The site on this target, a DUF3081 family protein from Marinobacterium, poses a problem of mixed chemistry. Aliphatic and aromatic side chains from a helix and nearby strands lie among polar groups and loop backbone, so a binder has to cover a greasy surface without stranding hydrogen-bonding partners. All structures and binding effects here are predictions from computer-generated interfaces, and none is measured.

The target sequence is: MEHRFSVVSALKAFNRITQRGEKGAEGHVLDGVTARAEYDGYTVSMTDGRVTLYIYFHNKYKFDFERSADLDRFMETLERLSE

The starting binder, a 94-residue minibinder, is: EEIVEKLEYKGPNADFYLERFSNGRYRLIIFLKKNGKEIKKIVIDFPAEDQGILSDIFEKEAKKVFSEKELEIAEEGLLDILLLILIREVARNQ

Co-folded model of the target and the binder:
């Protein structure tokens, strides 16, 4: 089920956003996605305002979303940013 | 070019040692192991902006001595190192 999503690709997208995105109060923003390090010092997150992806140590992650269509759109954006 | 931080991750078949330098560069030292014994050493010196190449270098070198299963086990440590670097770089760039 998760073969299209990979933590490696998500971290590449995160790196792209923090390197090329505009710095704001909530983190760096690129293509409508905000990337930031969470205050706990062990989590990074990316959000487009409807979907949030949290990445933890040990290759763990969590998506927070209400609608699958929102998730699909978010995943497409992340895939493009990881290129 | 002084070492300002050292971090390590010790896994079942790979040990990772990350050194962060005062000039913003990193050194990642990886010891691949079989039966608790070192069989290969990988050393990567890189600036923070090049961290995106680490998984490619690791995979290329580790495939020379590890099966696909062994590689998957070892990559868990690499991904933790990548996450740590990203957290440090976000803090530094804010």

The binder's second helix supplies most of the initial contacts, laying L79, L83, L84, L86, I87 and V90 against the target, with hydrogen bonds from D80 and N93. Every mutation is in the binder, and each variant is built on and compared with the best design so far, the template.

We begin with L86F+Q94E. L86 rests against target L11, F14 and N15, while the terminal Q94 only grazes target K23. The pair is expected to weaken the complex. No reliable binding mode emerges, so there are no new contacts to read. A rigid ring may be hard to seat against the target helix, but the added charge could also be responsible.

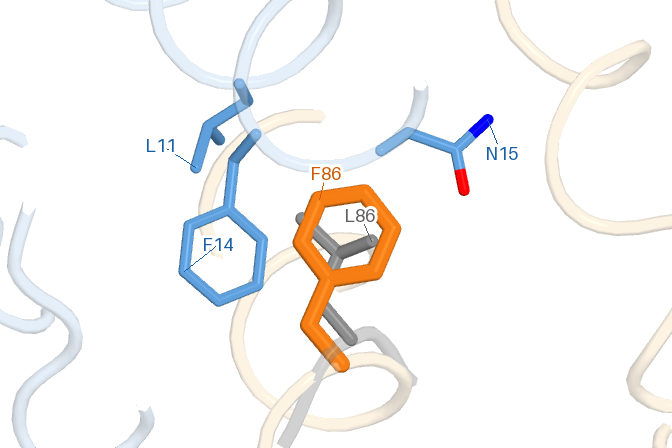
L86F beside target L11, F14 and N15, with the old side chain gray, the new one orange and target residues blue. Throughout, dashed lines are the polar contacts of just the one model drawn; some don't hold up in repeat predictions, and the text doesn't count them.

Next is E49H+D80F. E49, in a loop, brushes target Q19, whereas D80 lies against target F57 and hydrogen-bonds to H58, including its backbone. This variant is predicted to bind far less well than the template, and it cannot be placed with confidence. Phenylalanine cannot make the aspartate's hydrogen bonds, which makes D80F the likelier cause, though the two mutations are not separated.

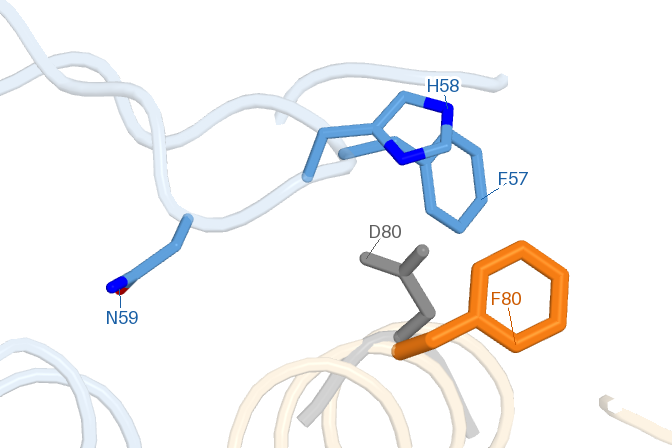
D80F with target F57, H58 and N59.

L86M alone replaces the leucine that meets target L11, F14 and N15. With it in place, the binder matches the template in predicted binding. Methionine keeps L11 and F14 and gives up N15, suggesting that a flexible hydrophobic chain can do the leucine's job.

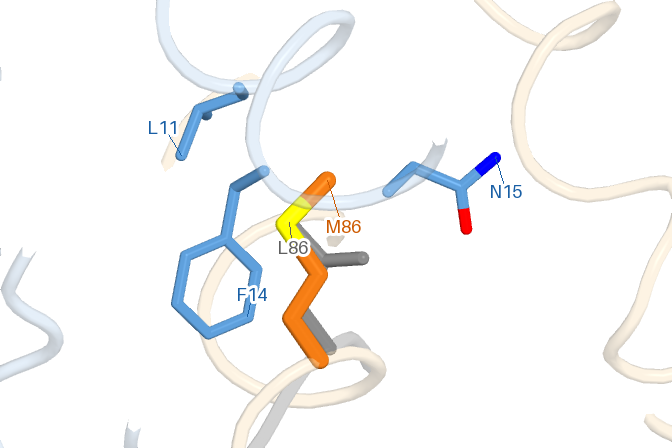
L86M with target L11, F14 and N15.

E76D+L83Q alters two positions on the second helix. E76 skims target H58 and N59, and L83 sits on target V44, Y56 and F57. Computed binding remains comparable. D76 hydrogen-bonds to target N59, and Q83 to the backbone of target Y42 and I55. Binder L84 picks up target Y42, while I87 exchanges target F57 for A37. Finding backbone partners probably lets the amide offset the lost hydrophobic contact.

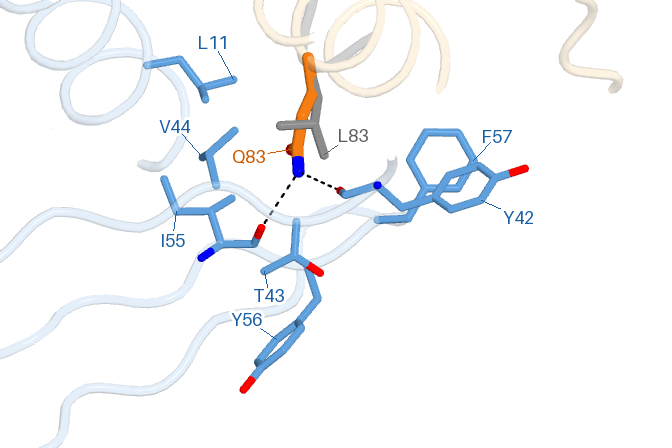
L83Q among target L11, Y42, T43, V44, I55, Y56 and F57.

L79V shortens a side chain that leans on target V8. It is expected to strengthen the complex, and this variant becomes the template. Valine touches target V7 instead, and binder L82 reaches target L11, although D80 loses one hydrogen bond to target H58. The smaller residue may let the two helices settle together more comfortably.

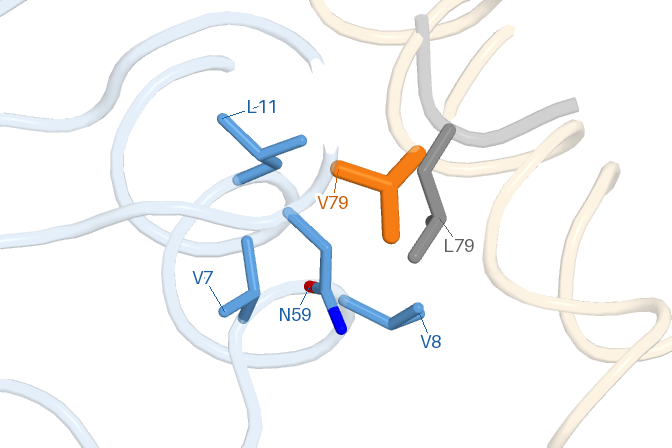
L79V near target V7, V8, L11 and N59.

In I87Q+N93W, the isoleucine being replaced contacts target G41, Y42, V44 and F57, and N93 has a backbone hydrogen bond with target K23. The variant falls far below the template in predicted binding, with no dependable arrangement of the two chains. Putting an amide into a largely nonpolar contact is a plausible cause, but the bulky tryptophan may contribute.

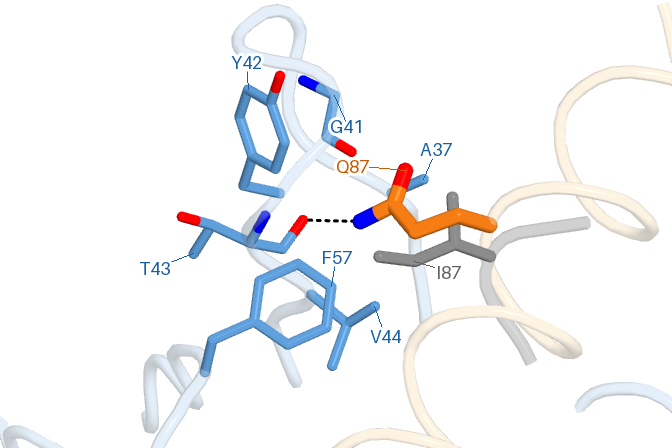
I87Q with target A37, G41, Y42, T43, V44 and F57.

S55A+L86M combines a change in the first helix, where S55 lightly touches target V8 and K12, with another replacement of the leucine on target L11, F14 and N15. With both in place, the binder is predicted to match the template. A55 rests against K12, and M86 again keeps L11 and F14. The serine hydroxyl seems to add little.

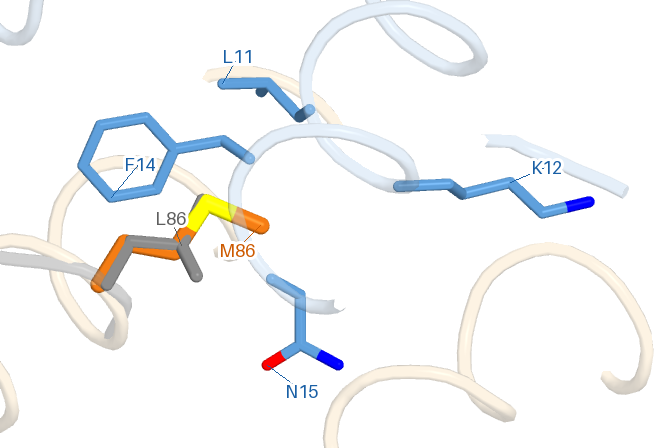
L86M with target L11, K12, F14 and N15.

D56N+N93D removes one negative charge and adds another. D56 forms a salt bridge with target K12, and N93 has its backbone bond with target K23. Modelled binding stays about the same. N56 only grazes K12, while D93 keeps the bond to K23, as a main-chain interaction can. The salt bridge may be worth little, as is common where water competes for the charges.

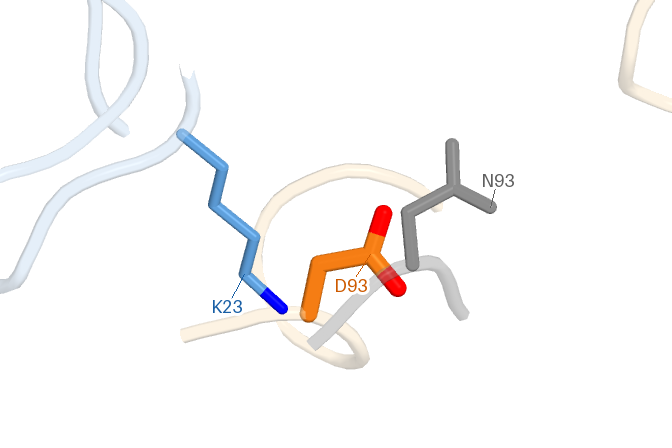
N93D beside target K23.

S55D+L86F revisits the serine near target V8 and K12 and the leucine on target L11, F14 and N15. The pair is expected to weaken the complex. F86 keeps all three neighbors, and D55 takes over the K12 salt bridge from D56. Binder I87 gains target T43 and R88 bonds to the backbone of target G41, but Q51 leaves target N15 and L82 leaves target L11. Both variants containing F86 lose ground, hinting that the ring displaces its surroundings, though neither tests it alone.

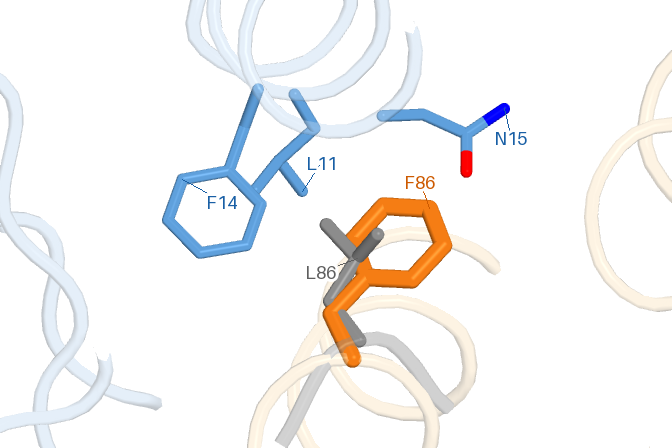
L86F against target L11, F14 and N15.

Q51M replaces a first-helix glutamine that lies against target N15. The resulting binder is computed to be level with the template. Methionine keeps that contact, and binder E49 moves onto target Q19. The glutamine apparently serves here through its shape more than its amide.

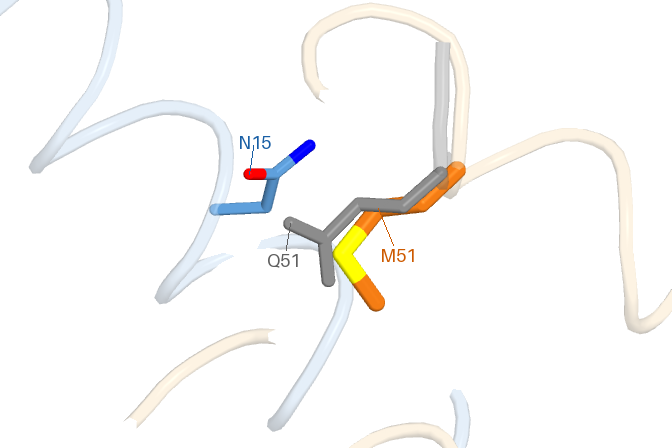
Q51M beside target N15.

L86I moves the branch point of the side chain facing target L11, F14 and N15. With isoleucine in place, predicted binding matches the template's. I86 holds L11 and F14, while binder V90 loses F14. The position seems to accept several medium-sized hydrophobic shapes.

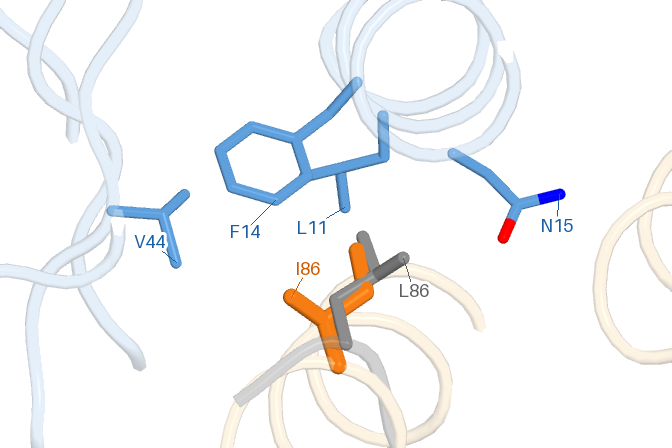
L86I with target L11, F14, N15 and V44.

S55W puts a large ring where serine just reaches target V8 and K12. Computed binding remains comparable. Tryptophan covers both, D80 regains its bond to target H58, and V90 touches target T18. Against that, the binder loses the Q51 contact with target N15, the D56 salt bridge and the L82 contact with target L11. The gains and losses may simply cancel.

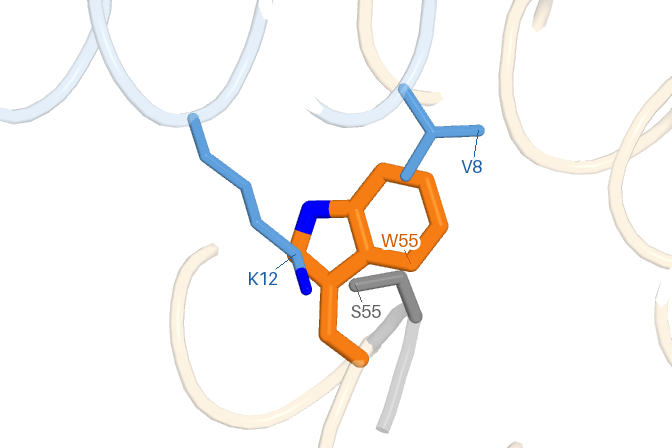
S55W with target V8 and K12.

D56V+L83F replaces the aspartate paired with target K12 and the leucine on target V44, Y56 and F57. It is expected to strengthen the complex and becomes the template. V56 has no lasting target contact, whereas F83 keeps the leucine's partners and adds target L11 and I55. The binder shifts: Y9 and D80 settle against target H58, and D80 recovers a hydrogen bond there, while Q51, V79 and L82 lose their contacts with target N15, V7 and L11. The ring probably fills the space between the target's helix and strands more completely, though D56V may also help.

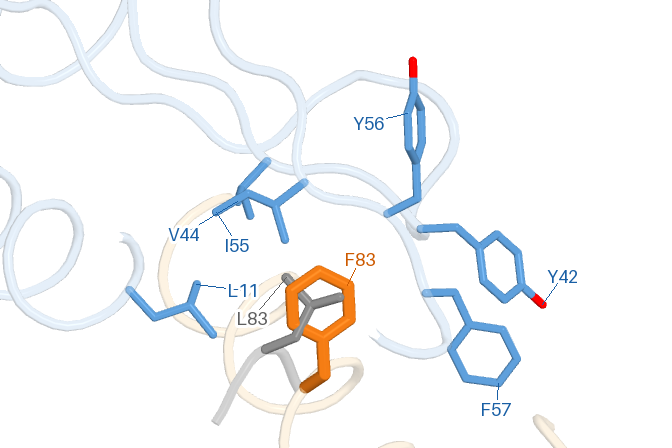
L83F among target L11, Y42, V44, I55, Y56 and F57.

P12S+L86M changes a loop proline with no persistent target contact and the leucine at 86, which now touches only target F14. This variant is predicted to outperform the template and replaces it. S12 stays clear of the target and M86 touches the same F14, so these contacts do not explain the gain. L86M made no difference earlier, but the binder has since shifted, and either mutation could be responsible.

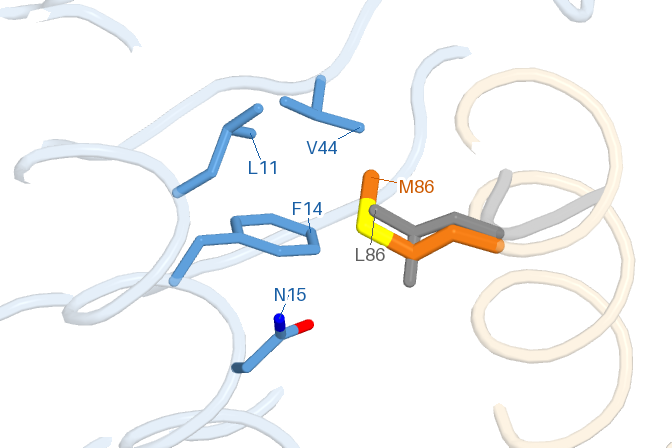
L86M near target L11, F14, N15 and V44.

K40G+V79L changes a strand lysine and the valine at 79, neither of which has a steady target contact in this template. With both in place, the binder falls far short of the template in predicted binding. G40 makes no contact and L79 just reaches target N59. Binder F83 gains target Y42, but R88 loses the contact and backbone hydrogen bond it had by now formed with target G41. Glycine may loosen the binder's strand, and restoring leucine may undo the earlier benefit of valine.

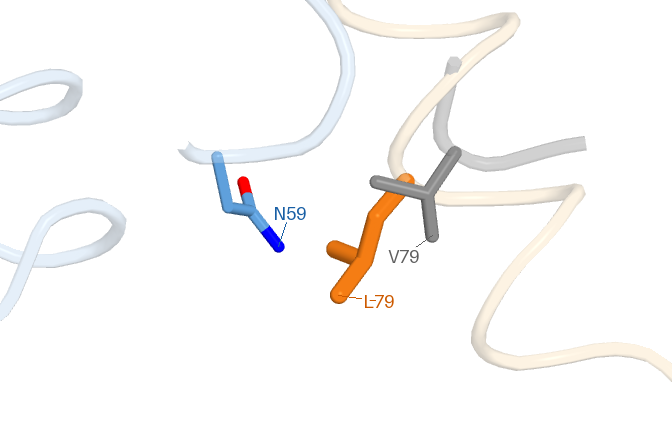
V79L near target N59.

F83L+I85M replaces the ring that spans target L11, V44, I55, Y56 and F57, along with an isoleucine that does not engage the target. Modelled binding deteriorates sharply. L83 keeps only V44, Y56 and F57, and M85 stays out of contact. Binder Y9 and D80 no longer lie against target H58, and I87 leaves target T43. New contacts from binder A48, E49 and Q51 to target N15, Q19 and L11, respectively, do not appear to compensate. This supports the case for phenylalanine at 83, although I85M could disturb the binder itself.

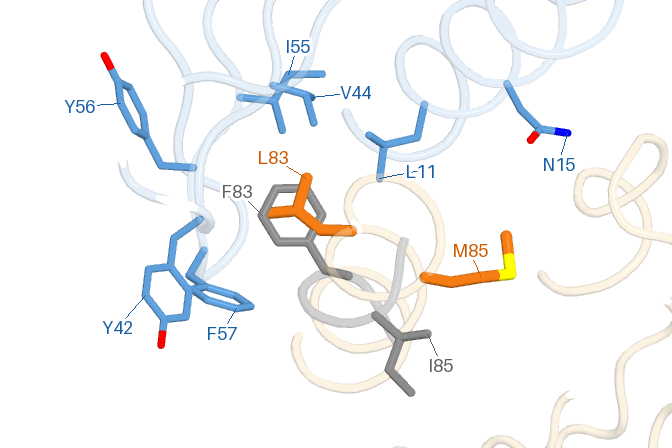
F83L+I85M with target L11, N15, Y42, V44, I55, Y56 and F57.

M86Q+Q94M swaps polar and nonpolar character at two positions. M86 rests on target F14, while Q94 now lies along target R36 and A37 and hydrogen-bonds to the A37 backbone. The pair is expected to weaken the complex greatly, and no trustworthy binding geometry is found. Glutamine is probably a poorer partner for F14, and methionine lacks an amide to bond with A37, so either could be costly.

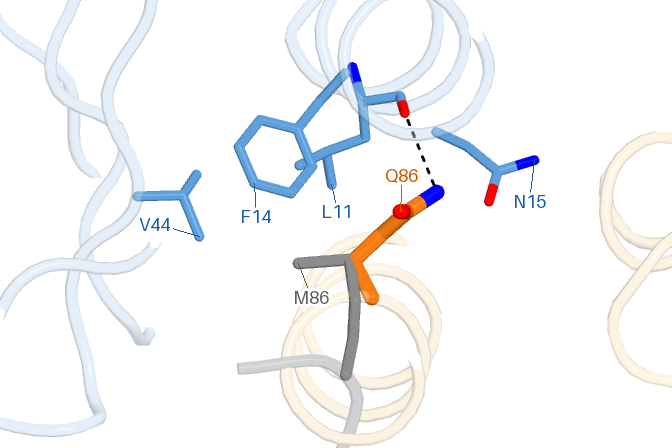
M86Q with target L11, F14, N15 and V44.

The best design overall carries P12S+D56V+L79V+L83F+L86M. It has a confidently modelled interface and is predicted to bind far better than the starting binder.

Its sequence is: EEIVEKLEYKGSNADFYLERFSNGRYRLIIFLKKNGKEIKKIVIDFPAEDQGILSVIFEKEAKKVFSEKELEIAEEGLVDILFLIMIREVARNQ

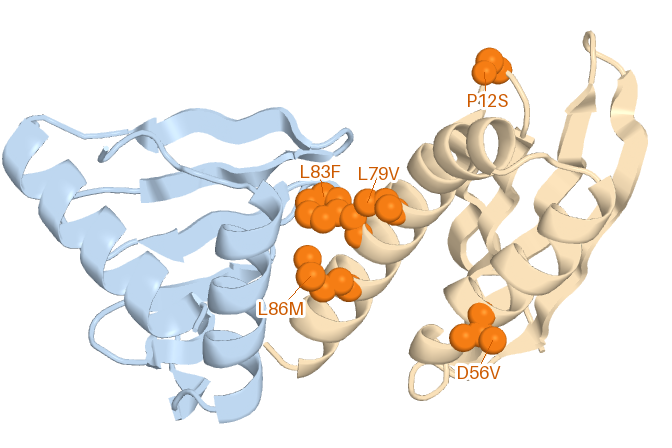
The whole final complex, with the target pale blue, the binder pale orange and the side chains that differ from the start as orange spheres.

The predictions favor a binder that lays one helix across the target's hydrophobic surface, with phenylalanine at binder position 83 reaching target L11, V44, I55, Y56 and F57. Around it they favor methionine or a similar aliphatic residue at 86 against target F14, isoleucine at 87 along target G41 to V44, and the compact valine at 79. Binder L84, on target Y42 and F57, and V90, on target F14, T18 and A37, complete the patch, though neither was varied.

The favored polar contacts largely involve target backbone: binder D80 with H58, R88 with G41 and Q94 with A37, while N93 uses its own backbone to bond with target K23. Binder positions 51 and 55 tolerate several substitutions, and the salt bridge to target K12 appears dispensable. The changes to avoid, all inferred from paired mutations, are an aromatic residue at 80 or 86, glutamine at 86 or 87, a return to leucine at 79 or 83, glycine at 40, and loss of the glutamine at 94.